Side-chain swaps in a minibinder against a bacterial DUF5131 family protein

Target, a bacterial DUF5131 family protein: MKGRIDYLKKLDAPVRFLSCEPLLEDLGTLDLSDIDWVIVGGESGNRARKVEKDWILNIKSQCDASTGTALFFKQWGTWSADGVKRSAKENGCLLDGKEYHAYPTPRKIKP

Starting binder: MVDFEEIKKKVKKILKKNLGIDFDGDVILEVFNSSEDLIYVSFQAGGKDLVEEAKDKKEAKKALKEILKLFKKYNLTIAVGVNLR

Predicted starting complex, target first:
């Protein structure tokens, strides 16, 4: 069996999502076919590990290229793109000045 | 109006029936309400992801199927997912 993402795609669910929270590395190429939603966020807390903007942009570009895959960039967390620790509220959720809080269109599930 | 606490109780009952007491005290249901039309529930059980458990374990597969059927019965949208970390 090819893994948990492949198993997720087999489920008869109205929304299938990938959670990248916390995002701790560049995830490379993702197969977003049949994935409806991708949720991304940086780590919060005193021990938070640093997130890189390019990791988020890689995911965003793949969501943009994938028909029917919504991106939800939840928050920077404790580290923003400028490498400075702040509260998650101060760092916010703007990626190049814009919110990416898209929600998927649920699939209809027949009885 | 959807009663999320009642839904949590029903999900916990399904988990207890199929997976036993080990999931009872550690189930955390996150409700992610994005609009009037959509309600999202994320499943975490003691640091475990139910979808990941269901890949390999029959009891977890059965629990997940019952939860999906529950939400369908109430005409509620559920998002099911995996954590890539």

Every structure and every effect on binding described here is predicted by computation, and none is measured.

Round 1. E53Y, in a binder loop, is predicted to improve binding greatly. Neither glutamate nor tyrosine keeps a steady hold on the target, so direct contact does not explain the gain. Elsewhere, binder F32 trades target Y103 for I39, binder V51 trades target L11 for R4, and binder K57 replaces A54 against target Y7. The swap may act by resettling the loop. This design becomes the incumbent, the best so far and the base for further swaps.

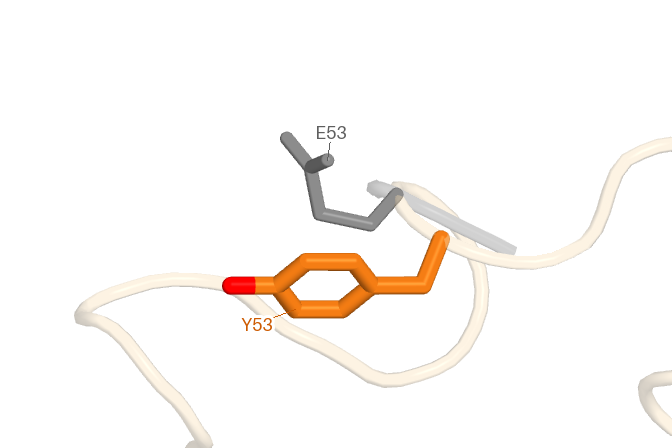
The E53Y site, with the old side chain gray and the new one orange; target residues, blue in close-ups, are too distant to appear here. Dashes in these pictures mark polar contacts in a single prediction; the text goes by what most predictions agree on, which may be fewer bonds.

Round 2. A60V in helix 2, with A79P, V80A and N83Q in strand 3, comes out far behind in the prediction. The variant cannot be placed reliably on the target. In the incumbent, A79 rests on target V15 and F17, binder V80 forms backbone hydrogen bonds with those residues, and binder N83 bonds to target R4 and E21. Proline lacks a backbone NH and could disrupt this strand, although no swap is tested alone. The incumbent stays.

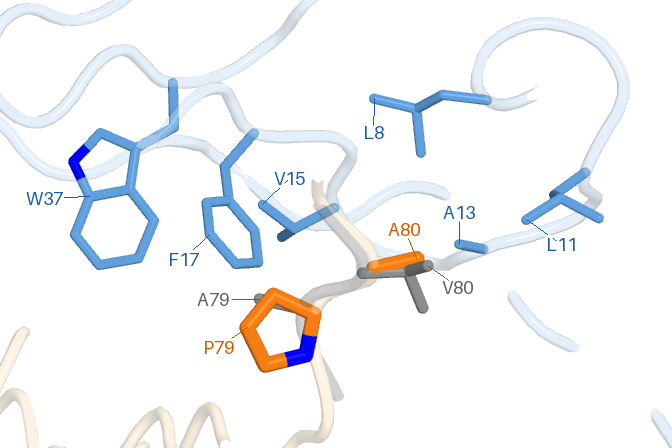
V80A and A79P beside target L8, L11, A13, V15, F17 and W37.

Round 3. V80M and G81Y, both in strand 3, are predicted to impair binding. Binder M80 keeps the backbone bonds but loses valine's contact with target L8. Binder Y81 lies against target F17 and S19, whereas glycine only grazes L8 and F17. Binder Y40 also loses target W37, so the added bulk may unsettle neighboring packing. Both swaps are dropped.

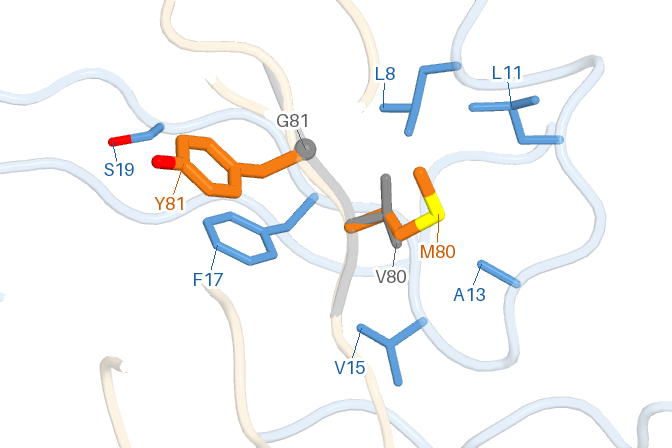
V80M and G81Y with target L8, L11, A13, V15, F17 and S19.

Round 4. L68I in helix 2 and A79G in strand 3 are together predicted to be damaging. Isoleucine keeps leucine's contacts with target P14 and I109, but glycine scarcely reaches target V15 and F17, which alanine's methyl group covers. Lost packing and a more flexible strand are plausible causes, though the pair does not isolate them. The incumbent is unchanged.

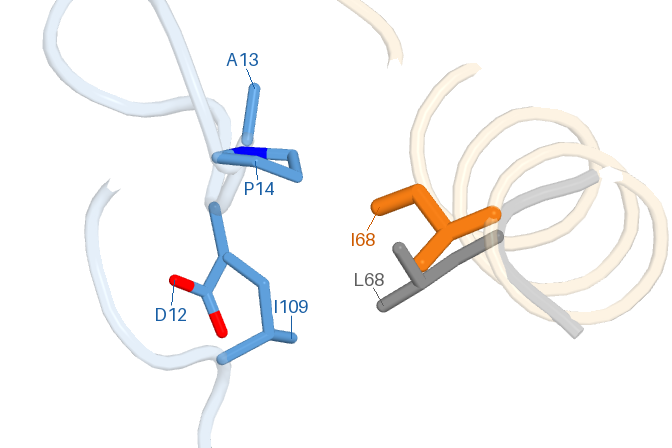
L68I near target D12, A13, P14 and I109.

Round 5. The loop swap G46L comes out behind in the prediction. Neither residue engages the target consistently, and the only new contact, binder F32 with target Y103, does not explain the loss. The loop may need a backbone shape that glycine adopts more easily. G46 stays.

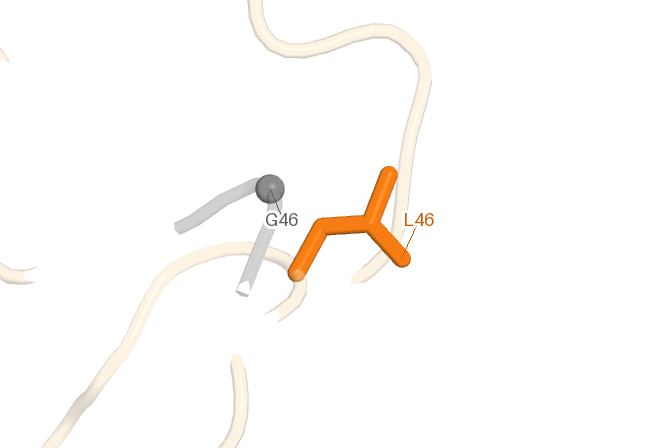
G46L, with the old binder overlaid on the new pose and no target residue near enough to draw.

Round 6. I78A, in strand 3, is predicted to impair binding. Isoleucine sits against target P14; alanine gives up that contact and gains a backbone hydrogen bond with target V15. The bond apparently does not make up for the missing hydrophobic bulk, and I78 is retained.

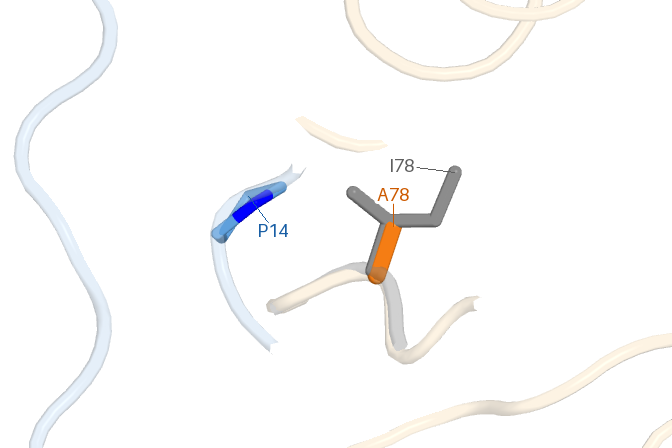
I78A next to target P14.

Round 7. R85N, at the binder's C terminus, is predicted to be tolerated, with little change. Arginine has no persistent target partner, and asparagine only brushes target S19, E21, P22 and L24. Neither seems to contribute much, and the incumbent keeps R85.

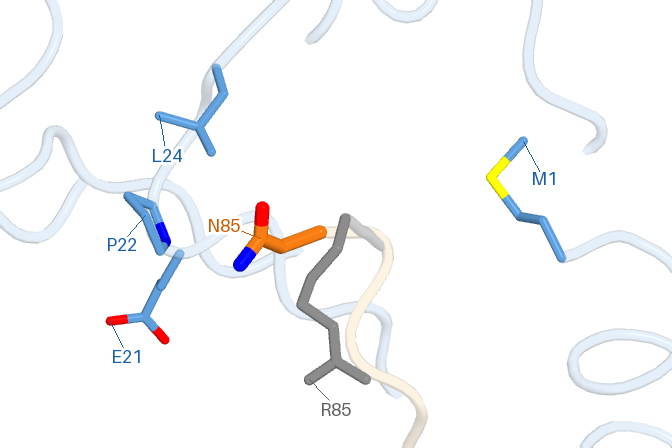
R85N with target M1, E21, P22 and L24.

Round 8. The combination of S35P, L68I, T77I and R85N is predicted to be advantageous. In a binder loop, P35 meets target Y103, where serine has no lasting contact. In helix 2, I68 keeps target P14 and exchanges I109 for A13. In strand 3, I77 lies on target P106 as threonine does, while the binder's terminal N85 remains peripheral. Proline against an aromatic ring is favorable chemistry, but the credit belongs to the set. All four swaps enter the incumbent.

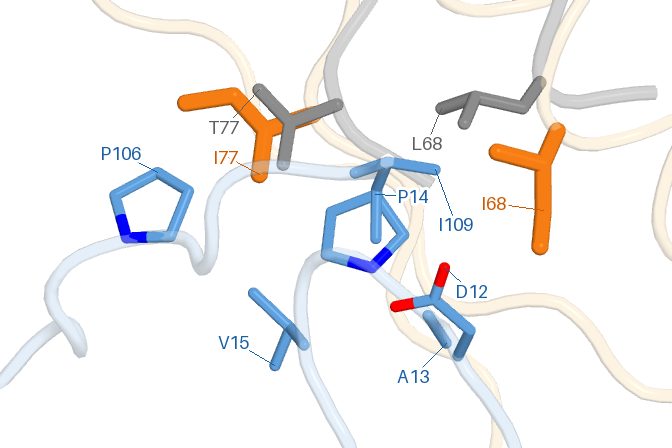
L68I and T77I among target D12, A13, P14, V15, P106 and I109.

Round 9. E30D, Y40N, F43L and I78A, spread over the binder's three strands, are predicted to be severely damaging. The shorter D30 loses the salt bridge to target K74. Binder Y40 contacts target V15, W37, Y103 and P104 and hydrogen-bonds to the P104 backbone, whereas asparagine reaches only target F17. Binder L43 loses a faint contact with that same residue, and binder A78 only skims target P14 and V15. I78A is unfavorable alone in round 6, and the other losses probably add to it. None is kept.

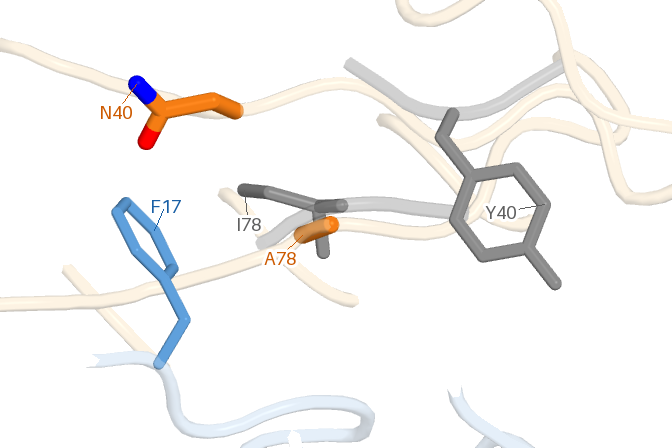
Y40N and I78A with target F17, the old binder overlaid on the new pose.

Round 10. With the loop swap G47L, the design comes out about level in the prediction. Neither residue holds a target contact. Unlike its neighbor at 46, this binder position seems to accommodate leucine, but the incumbent keeps glycine.

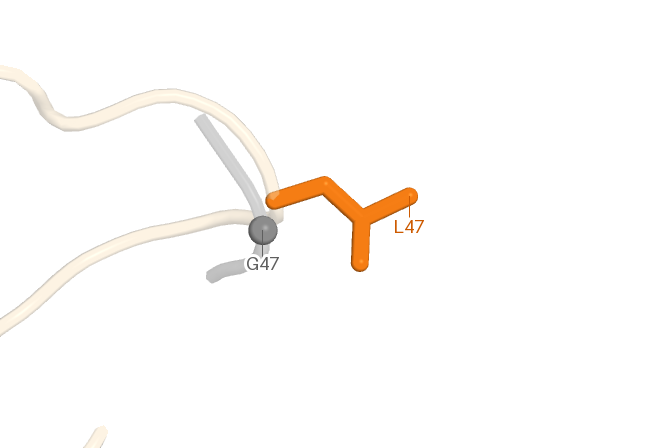
G47L, with no target residue close enough to show.

Round 11. A54N in a loop and L64N in helix 2 come out behind in the prediction. Binder N54 makes fuller contact with target L11 than alanine does. Binder N64, however, exchanges leucine's packing against L11 for a hydrogen bond to the target D12 backbone, and binder V51 also leaves L11. Polar amides are probably poor substitutes around this hydrophobic target residue. The pair is discarded.

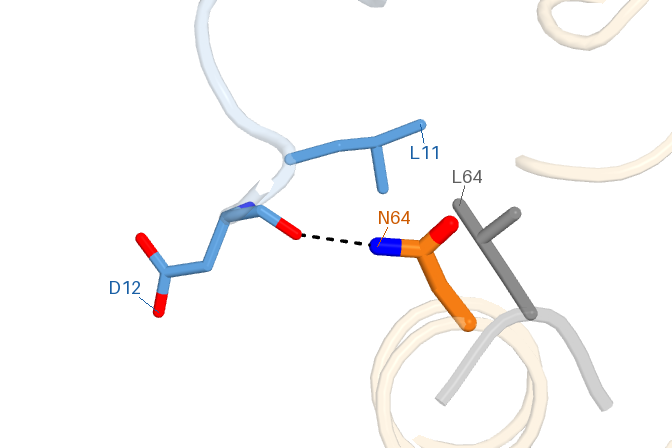
L64N beside target L11 and D12.

Round 12. Y40P, in strand 2, is predicted to impair binding. Proline touches target F17 and W37 but loses tyrosine's reach to V15, Y103 and P104, including the hydrogen bond. Together with round 9, this suggests that the site prefers a long aromatic side chain with a hydrogen-bonding tip, although proline may also strain the strand. Y40 stays.

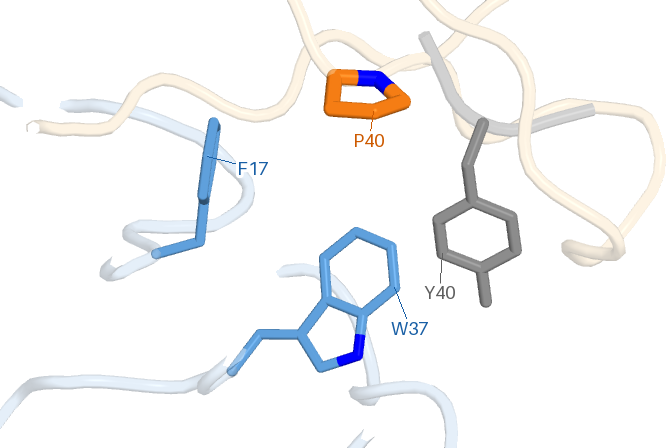
Y40P with target F17 and W37, the old binder superposed on the new pose.

Round 13. E52I, in a loop, is predicted to be tolerated, leaving binding about the same. Glutamate forms a salt bridge with target R4; isoleucine gives up the bridge but stays against R4 and adds target Y7. Nonpolar contact may offset the lost charge pair. The incumbent keeps E52.

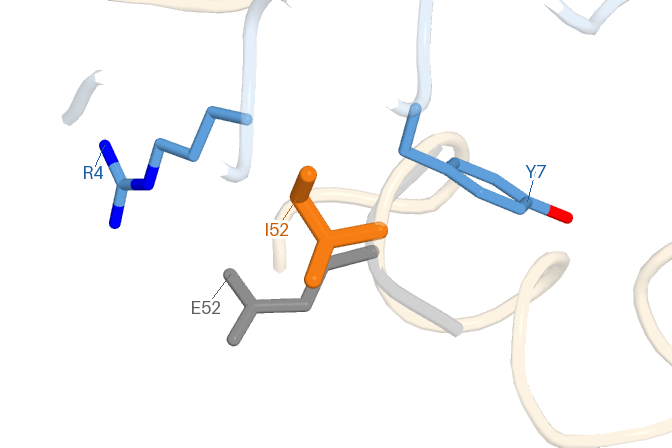
E52I alongside target R4 and Y7.

Round 14. E30L in strand 1, with the loop swaps D49K, V51I and K55N, comes out far behind in the prediction. No dependable bound arrangement emerges. In the incumbent, E30 and D49 form salt bridges with target K74 and R4 respectively, while binder V51 and K55 cover target Y7, L8 and L11 between them. Removing both acids and placing lysine near an arginine could explain the result, but individual effects cannot be separated. The incumbent stands.

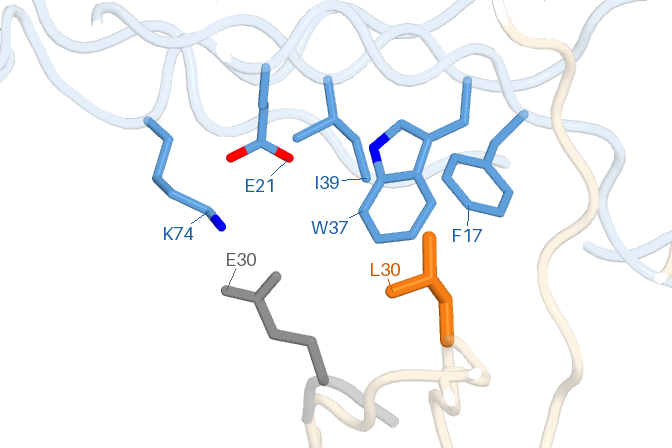
E30L with target F17, E21, W37, I39 and K74, the variant overlaid on the earlier design's pose.

Round 15. E52F in a loop and I77M in strand 3 are predicted to impair binding greatly. Binder F52 loses the salt bridge to target R4 and, unlike isoleucine in round 13, finds no steady partner. Binder M77 keeps target P106 and adds P14. Elsewhere, binder V51 and L84 lose target L11 and L30 respectively. Disengagement at position 52 may be the cost, though methionine could share the blame. Neither swap is adopted.

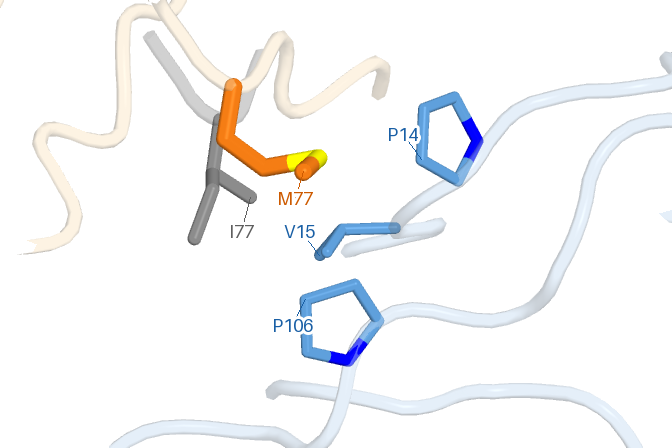
I77M near target P14, V15 and P106.

Round 16. E30A, F32L, L64M and V82M are predicted to be strongly damaging. In strand 1, A30 loses the salt bridge to target K74, and binder L32 retains only target W37, whereas phenylalanine also spans I39, F72, K74 and Y103. In helix 2, M64 slips off target L11. In strand 3, M82 keeps its backbone bonds and adds target I5, L8 and L18. That extra packing does not rescue the set, and the incumbent remains.

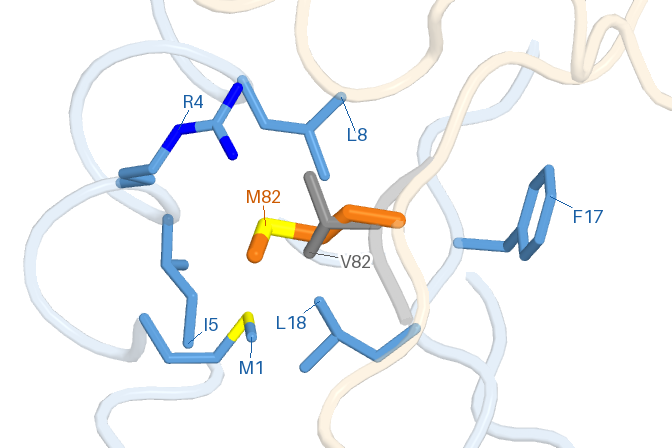
V82M among target M1, R4, I5, L8, F17 and L18.

Round 17. K57L in helix 2 and L76I in a loop come out ahead in the prediction. The incumbent's K57 has no stable target contact, but leucine settles against target Y7 and K10. Binder A60 also gains target Y7, while binder position 76 stays disengaged with either residue. Leucine plausibly suits the tyrosine ring and avoids a like charge near K10, although the swaps are not tested separately. Both are carried forward.

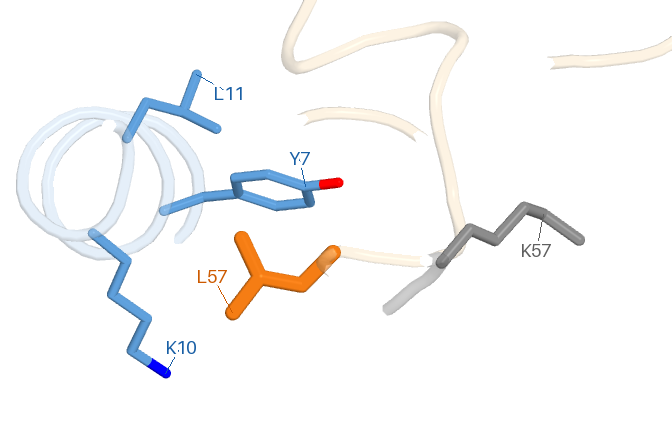
K57L with target Y7, K10 and L11, the old binder overlaid on the new pose.

The round 17 design is the best overall and comes out far ahead of the starting binder in the prediction. It carries S35P, E53Y, K57L, L68I, L76I, T77I and R85N.

Final binder: MVDFEEIKKKVKKILKKNLGIDFDGDVILEVFNSPEDLIYVSFQAGGKDLVEYAKDLKEAKKALKEIIKLFKKYNIIIAVGVNLN

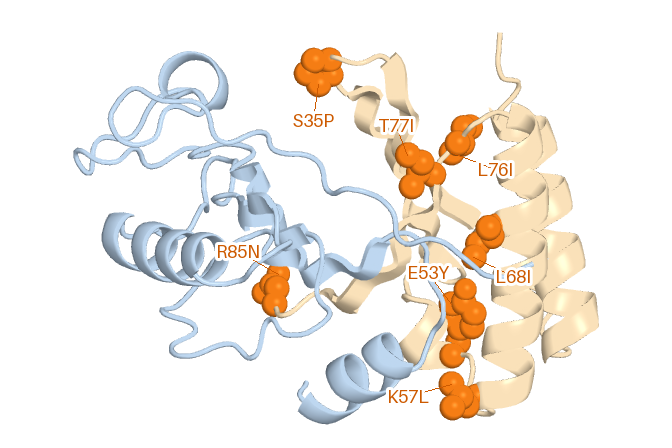
The final complex, with the target pale blue, the binder pale orange and the side chains that differ from the start shown as orange spheres.

The predictions favor a binder whose strand 3 and following loop pair with the target's strand, through backbone hydrogen bonds from binder I78, V80, V82 and L84 to target V15, F17 and S19. Along this stretch they favor isoleucine over alanine at 78 and retain the compact run of A79, V80 and G81. Beside it, binder Y40 and F32 supply aromatic rings for the surface around target W37 and Y103, with Y40 better supported because it is swapped alone.

Nonpolar side chains are favored around this core, on the evidence of combined swaps: binder L57 at target Y7 and K10, binder L64 and I68 at target A13 and P14, binder P35 at target Y103, and binder I77 at target P106. Tyrosine at binder 53 and glycine at 46 are preferred despite lacking steady target contacts, while binder positions 47, 52 and 85 tolerate leucine, isoleucine and asparagine respectively.

The predictions argue against proline in the binder's interface strands, smaller residues at 40 or 78, and polar replacements around target L11. They also suggest keeping binder E30 opposite target K74 and an acid near target R4, although the designs that lose these salt bridges and fall behind all carry other swaps too.